# Designing a minibinder against RimM

The starting design is a 74-residue minibinder that lies across the strands and surface loops of RimM, a ribosome maturation factor from Alphaproteobacteria. All structures and effects described here are computed predictions, plausible but untested by experiment.

Target sequence: MNGFLDMTEKSSLVLVGQVGGGFGVKGEVKVTAFTADPLALRAYGPLLRADGSPGLTLSSARPTKEGIVGRAAEIQTKEQADALRGLKLYVPRDRFPAPDEDEFYLADLIGVEARDPEGQVLGTVRAVQNFGADDMLEITPAAGGQTWYLPFTKVCVPDLHLSDGWLLAVRPTEVGEREPD

Starting design: SNSYWDRVEVRVYLKAGEDDEGDPIVFNVSEKKAEEMLKQFEELKNKPEYALSLNGEPILRMKFIKAVKIRRRR

Predicted structure:
Amino acid sequence: MNGFLDMTEKSSLVLVGQVGGGFGVKGEVKVTAFTADPLALRAYGPLLRADGSPGLTLSSARPTKEGIVGRAAEIQTKEQADALRGLKLYVPRDRFPAPDEDEFYLADLIGVEARDPEGQVLGTVRAVQNFGADDMLEITPAAGGQTWYLPFTKVCVPDLHLSDGWLLAVRPTEVGEREPD
Amino acid sequence: SNSYWDRVEVRVYLKAGEDDEGDPIVFNVSEKKAEEMLKQFEELKNKPEYALSLNGEPILRMKFIKAVKIRRRR
């Protein structure tokens, strides 16, 4: 298991709103919406706390200048709504518009085939490791033997063909190295 | 051609997320889109009726954004 996935998941929650307290006397809650469309707070479904635990789920919402006013199953009284004042509300990052379809996580490289510029299969990515500077791809060689490391840089991995299951690998130049016999 | 190496991180910091380690919303986008997002913020940050947009889609209300920063991969 690559520990990088765990760190990415923690950063994958997006702060979208904050409870402002009760509205009226029948247990409606006022929520400030940071999103461009305040009604998205209902559309997302269950809203989460910063730690990913359940925060608030709106069953109804109408827009206000600062966000929404609505009802939630968790709230029946004004006092319950007021007790939640200041609660920050989050959603998973994938609920926001994706930048492009070629966005990916480094962990998605695991299992991808590495090919050289001539099209020869060098091996398969076994793991992604970071030793302080660059991420390193640990390659299980197709011919067998010990794994080897390929720096994950533009020079060494100039192209990614993840939808096709491979990447272009250019091993660091071993200029001046003797020819194997 | 895969453009992963042309991607940069745009980090959007919200006013409500005030601790020093931050709680940014992170977008991995082309440099052109990152520059466009930063330009939007700089031009519109004091206009509360506007939103920050990505790919023509309004995403976050300017009045709640504290900062927009670009981080580049090496």

The binder's Leu14, Ala16 and Phe64 gather around RimM's Phe34, while its Ile59 and Arg61 form backbone hydrogen bonds with the same target loop. Near the binder's N-terminus, Tyr4 and Trp5 cover a patch that includes RimM's Phe104, Phe152 and Leu160. Binder Arg7, Lys33 and Lys63 form salt bridges with target Asp102, Asp100 and Glu66, respectively.

Each trial makes several replacements in the working design, meaning the best binder so far. Replaced residues always belong to the binder.

Trial 1. After Lys33→Arg + Ser53→Tyr + Glu57→Leu + Phe64→Tyr, the binder is predicted to show a large loss in affinity relative to the starting design. Position 33 moves its salt bridge from RimM's Asp100 to Glu103, and Tyr64 keeps the old ring's contacts while adding target Ala33. Positions 53 and 57 have no lasting contact before or after. Binder Asp23 loses its hydrogen bond to target Tyr90, but these modest changes hardly explain such a drop.

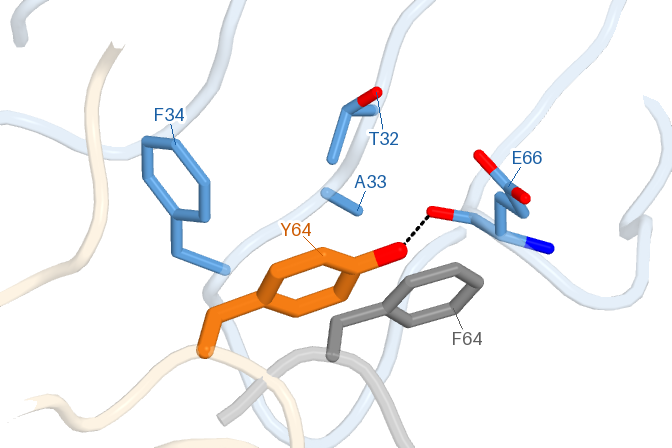
Phe64→Tyr beside RimM's Thr32, Ala33 and Phe34, with the old side chain gray, the new one orange and target residues blue. Each close-up shows one of several predicted models, with close polar atoms joined by dashes; only those that persist from model to model count as bonds in the text.

Trial 2. There is reason to expect that Tyr4→Leu + Trp5→Met + Arg61→Asp + Phe64→Ile makes binding weaker. Arg61 hydrogen-bonds to RimM's backbone at Ala33, Phe34, Lys65 and Glu66, whereas the short, acidic Asp61 only grazes the Phe34 loop. Leu4 gives up target Phe152, Met5 lacks tryptophan's hydrogen bond to target Val157, and Ile64 loses target Thr32. The binder shifts, and new salt bridges elsewhere apparently fail to compensate.

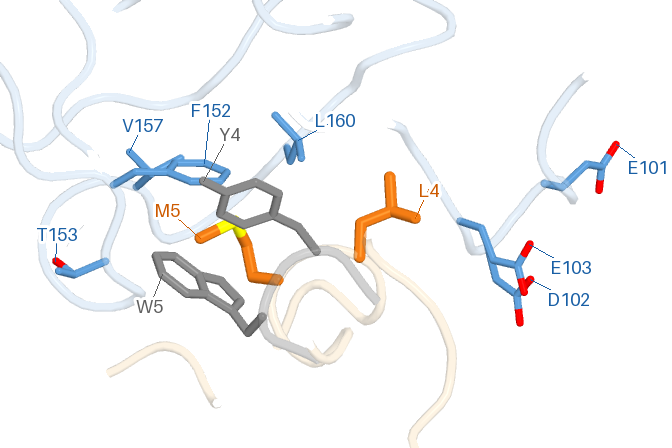
Trp5→Met and Tyr4→Leu with RimM's Asp102, Phe152, Val157 and Leu160.

Trial 3. For Ser3→Tyr + Tyr4→Leu + Phe27→Val + Arg61→Ala, predicted affinity is sharply down. Ala61 keeps the backbone bond to RimM's Phe34 but cannot supply arginine's side-chain hydrogen bonds. As the binder shifts, Tyr3 meets target Asp102, Leu4 leaves target Phe152, and Val27 trades target Phe96 for Tyr105. The salt bridge to RimM's Glu66 also goes, so the damage may be spread across the interface.

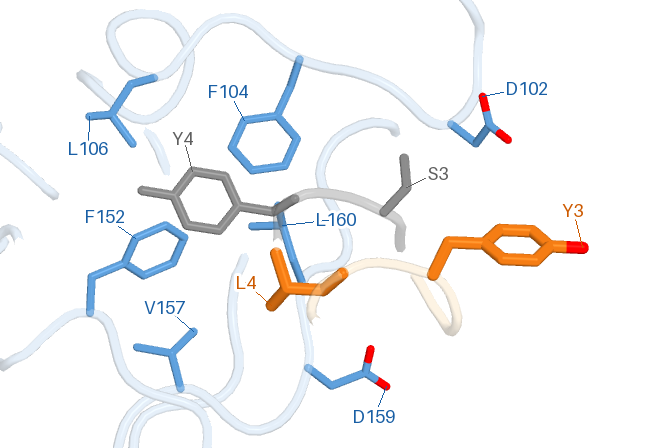
Tyr4→Leu and Ser3→Tyr with RimM's Asp102, Phe104, Phe152 and Leu160.

Trial 4. Grafting Leu14→Val + Asp23→Asn + Leu60→Tyr + Lys63→Gln onto the working design greatly loosens its predicted grip. The original residues touch RimM's Leu15, Phe34, Tyr90 and Phe96, and pair with its Glu66. Neutral glutamine cannot keep that salt bridge, and valine has less reach than leucine. The variant has no reliable placement on RimM, so these are only possible causes.

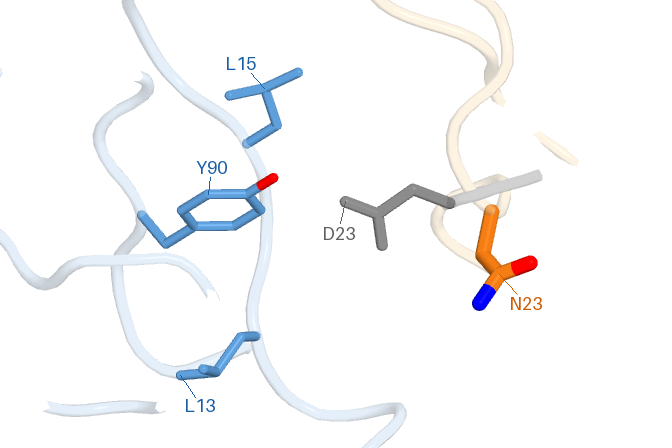
Asp23→Asn, overlaid on the working design's pose, near RimM's Leu15 and Tyr90.

Trial 5. After Trp5→Met + Ala51→Trp + Asn55→Val + Arg74→Phe, the binder is expected to lose much of its affinity, and how it sits becomes uncertain. Positions 51, 55 and 74 start with only glancing contacts, while Trp5 nestles against RimM's Phe152 to Lys154 and Pro158. Losing its broad ring is a plausible cause, though added bulk at position 51 could also matter.

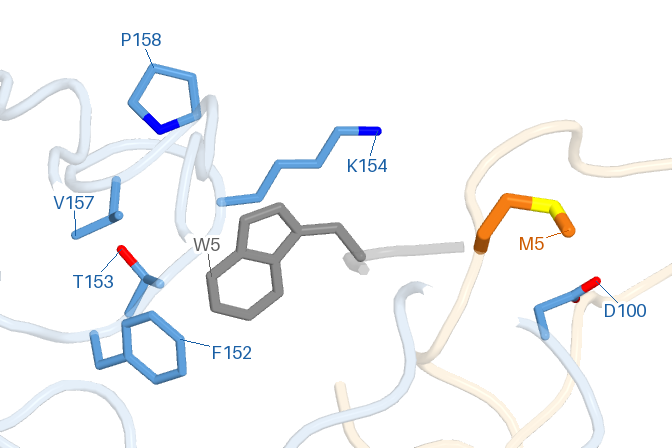
Trp5→Met, overlaid on the working design's pose, near RimM's Phe152, Lys154 and Val157.

Trial 6. We can expect Asn2→Lys + Ile25→Glu + Asn28→Glu + Leu60→Glu to make binding far weaker. No dependable arrangement emerges. In the working design, Asn2 touches RimM's Leu160, Ile25 and Leu60 rest on its Val14 and Phe96, and Asn28 brushes its Glu103. Putting charges against greasy side chains, and an acid beside another acid, is probably costly.

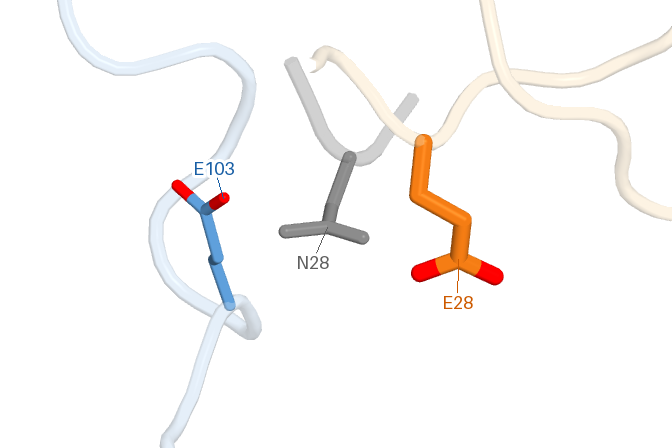
Asn28→Glu, overlaid on the working design's pose, near RimM's Glu103.

Trial 7. With Gly17→Ala + Phe27→Tyr + Asn28→Ser + Arg61→Glu, computed affinity falls steeply, leaving no trustworthy pose. Gly17 and Asn28 only skim the target, while Phe27 leans on RimM's Phe96. The most drastic chemical change is at position 61, where glutamate reverses the charge and cannot donate arginine's hydrogen bonds, although its effect is not isolated.

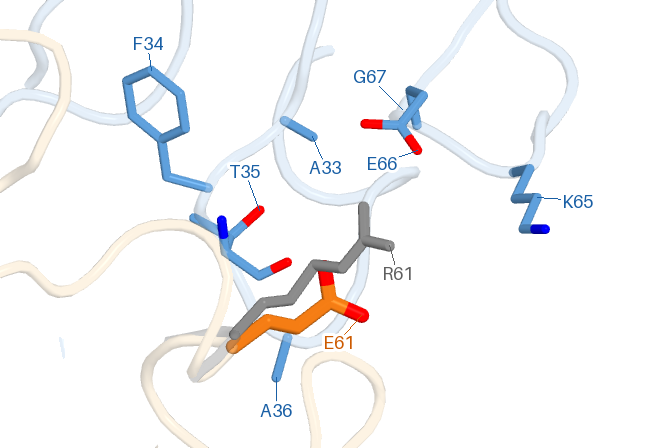
Arg61→Glu, overlaid on the working design's pose, near RimM's Ala33, Phe34, Lys65 and Glu66.

Trial 8. Adding Ser3→Asn + Asp23→Val + Phe27→Tyr + Arg61→His to the working design is predicted to loosen its grip severely. The new contacts cannot be read with confidence. Valine's side chain cannot reproduce Asp23's hydrogen bond to RimM's Tyr90, and histidine is probably too short to link the target's Phe34 and Lys65 loops as Arg61 does.

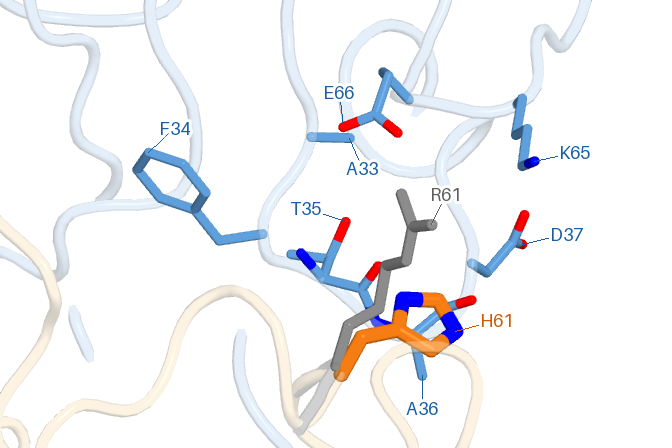
Arg61→His, overlaid on the working design's pose, near RimM's Ala33, Phe34, Lys65 and Glu66.

Trial 9. After Tyr4→Asp + Ala51→Gly + Leu60→Val + Arg61→Leu, the binder shows a large loss in modelled affinity and no clear docking position. Aspartate puts a charge where Tyr4 covers RimM's Phe104, Phe152 and Leu160. Valine shortens the side chain facing target Phe96, and Leu61 has no hydrogen-bonding tip. Any of these could contribute.

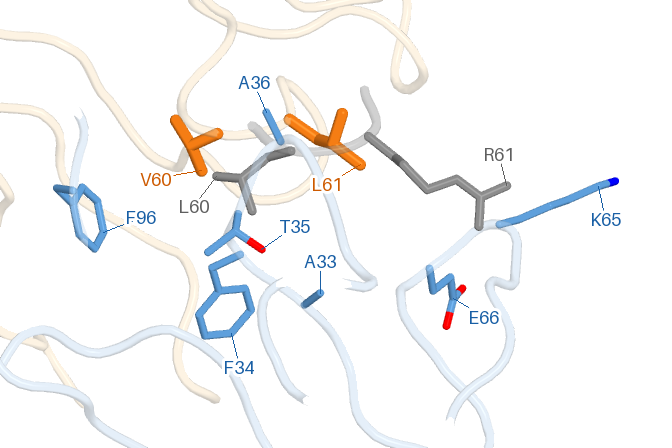
Arg61→Leu and Leu60→Val with RimM's Phe34, Lys65, Glu66 and Phe96.

Trial 10. There is reason to expect that Ser3→Asn + Gly22→Tyr + Ile25→Trp + Ala51→Ser makes binding stronger. Where Gly22 has no stable contact, Tyr22 reaches RimM's Leu15, Phe34 and Lys88 and hydrogen-bonds to its Gln18. Trp25 keeps isoleucine's contact with target Val14, adds Thr35 and Phe96, and bonds to the backbone of target Leu15. Nearby, binder Asp20 and Glu21 engage target Lys88 as binder Ala16 lets go. Asn3 and Ser51 only brush the surface, so the new rings are the likeliest source of the gain. This variant becomes the working design.

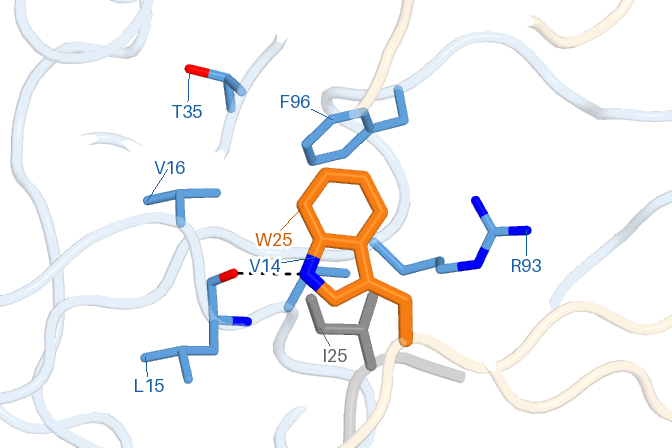
Ile25→Trp with RimM's Val14, Leu15, Thr35 and Phe96.

Trial 11. For Arg7→Asn + Asp23→Ile + Val26→Gln + Leu60→Trp, the affinity prediction is far lower, and the binding geometry is unresolved. Asparagine cannot keep Arg7's salt bridge with RimM's Asp102, nor isoleucine Asp23's hydrogen bond to its Tyr90. Val26 has no regular partner to lose. Leu60 now rests on target Phe34, where tryptophan may be too bulky.

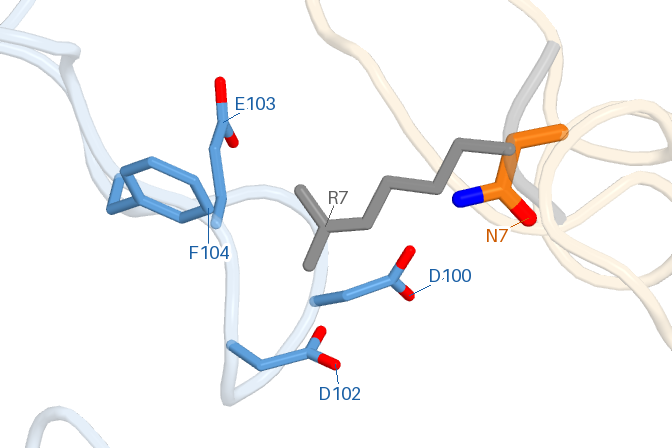
Arg7→Asn, overlaid on the working design's pose, near RimM's Asp102 and Phe104.

Trial 12. Grafting Ser51→Gly + Leu54→Glu + Arg61→Trp + Phe64→Trp onto the working design leaves its modelled grip much looser, with no convincing fit. Arg61 and Phe64 both lie against RimM's Phe34 loop, which a pair of tryptophans might crowd. Glutamate also brings a charge to the spot where Leu54 meets the target's nonpolar Pro99.

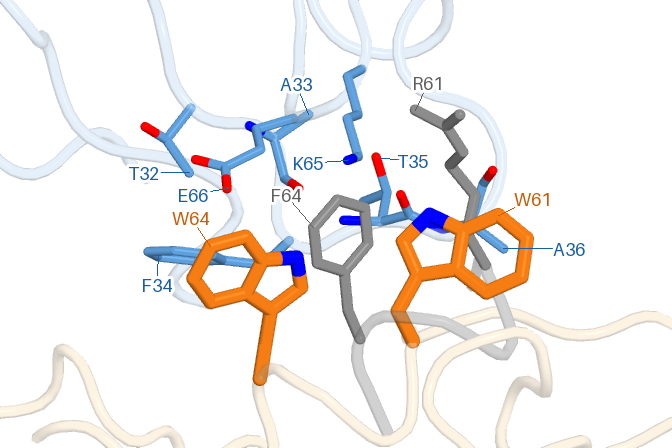
Arg61→Trp and Phe64→Trp with RimM's Thr32, Phe34, Lys65 and Glu66.

Trial 13. After Tyr22→His + Lys33→Tyr + Leu60→Lys + Phe64→Ile, a large loss in affinity is predicted. Lys33 makes only light contact at this stage, but Tyr22, Leu60 and Phe64 all touch RimM's Phe34. A smaller ring, a charged chain and a branched chain probably surround it less well, though the variant cannot be placed firmly enough to tell.

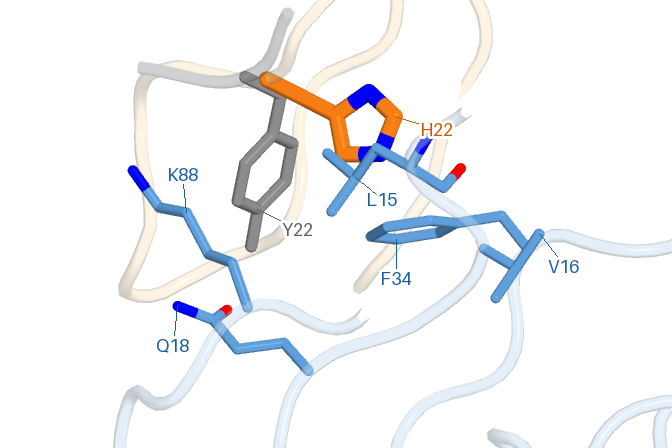
Tyr22→His, overlaid on the working design's pose, near RimM's Leu15, Gln18, Phe34 and Lys88.

Trial 14. We can expect Tyr4→Val + Tyr50→Gly + Glu57→Lys + Ala67→Ser to make binding stronger. Val4 retains tyrosine's contacts with RimM's Phe104, Phe152 and Leu160, suggesting that a ring is unnecessary here. Lys57 drops glutamate's contact with target Pro97, and positions 50 and 67 remain without a steady partner. Elsewhere, binder Asn28 and Ser30 gain hydrogen bonds to the target backbone at Phe104 and Asp102, while binder Asp20 and Glu21 release target Lys88. The benefit may therefore be indirect, and no single replacement can claim it. All four pass into the working design.

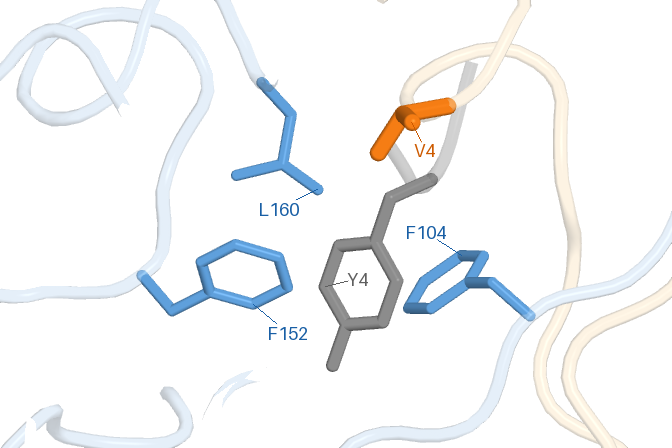
Tyr4→Val with RimM's Phe104, Phe152 and Leu160.

Trial 15. With Val4→Gln + Lys33→Arg + Arg61→Leu + Arg71→Tyr, predicted affinity goes down, and the binder shifts. Of valine's partners, polar Gln4 keeps only RimM's Leu160. Lys33 pairs with the target's Asp100, Asp102 and Glu103, yet Arg33 merely grazes its Glu101. Leu61 holds the backbone bond to target Phe34 but loses those to Lys65 and Glu66, and Tyr71 forfeits a salt bridge to target Asp135. These losses probably add up.

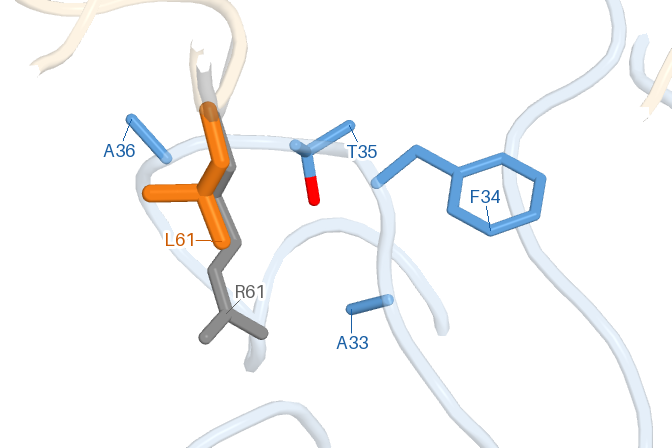
Arg61→Leu near RimM's Ala33 to Ala36, with the old binder overlaid on the new pose.

Trial 16. Introducing Arg7→Pro + Ala16→Asp + Tyr22→Phe + Lys63→Glu is expected to loosen the working design's grip greatly, and no credible pose results. Proline is unlikely to reproduce Arg7's contacts with RimM's Asp102 and Phe104. Asp16 would put a charge beside target Phe34, and Glu63 could repel target Glu66, which lysine attracts. Removing the hydroxyl from Tyr22, which rests on target Lys88, looks milder.

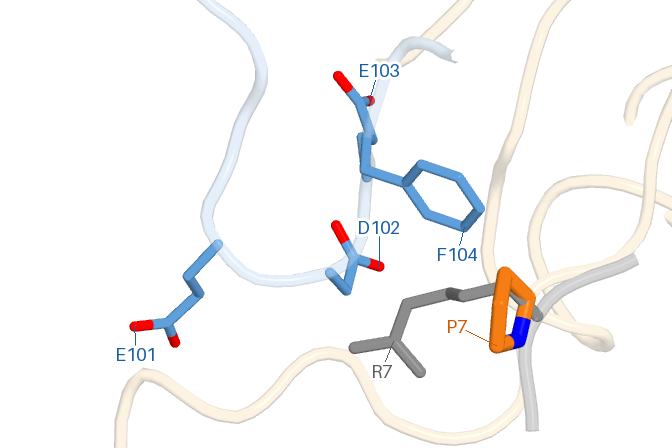
Arg7→Pro, overlaid on the working design's pose, near RimM's Glu101 to Phe104.

The best design overall comes from trial 14 and is predicted to bind more strongly than the start, with a confidently modelled interface. It carries Ser3→Asn + Gly22→Tyr + Ile25→Trp + Ala51→Ser from trial 10, together with Tyr4→Val + Tyr50→Gly + Glu57→Lys + Ala67→Ser.

Final design: SNNVWDRVEVRVYLKAGEDDEYDPWVFNVSEKKAEEMLKQFEELKNKPEGSLSLNGKPILRMKFIKSVKIRRRR

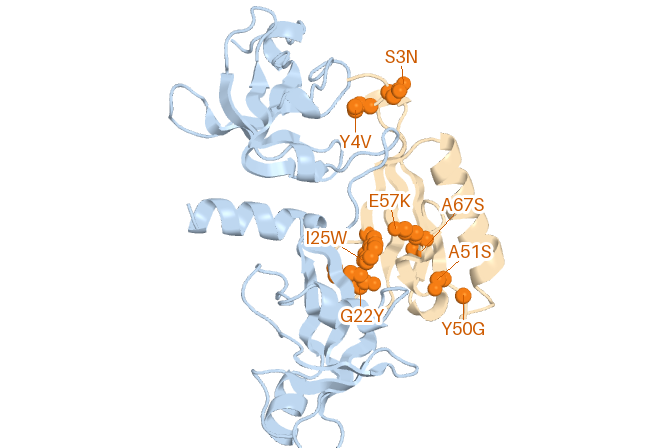
The final complex, with RimM pale blue, the binder pale orange and side chains that differ from the start as orange spheres.

What does RimM want from a binder? Because replacements always come in groups, each preference is an inference. The predictions favor hydrophobic cover around the target's Phe34, supplied by binder Leu14, Ala16, Leu60 and Phe64, with Trp25 spanning target Val14, Thr35 and Phe96, and binder Tyr22 against target Lys88. They also favor arginine at binder position 61, long enough to hydrogen-bond to the backbone of a neighboring target loop. Every variant that replaces Leu60, Arg61 or Phe64 fares worse.

At RimM's Phe152 patch, the predictions favor tryptophan at binder position 5 and a hydrophobic side chain that fits at 4, where valine and tyrosine reach Phe152 but the leucine variants do not. Along the largely acidic target loop from Asp100 to Phe104, they favor hydrogen bonds from binder Arg7, Asn28 and Ser30, and salt bridges from Lys33. Binder Lys63 and Arg71 likewise complement target Glu66 and Asp135. The changes to avoid appear to be putting charge on the hydrophobic patches, setting acids opposite RimM's acids, and removing side chains that hydrogen-bond to its backbone.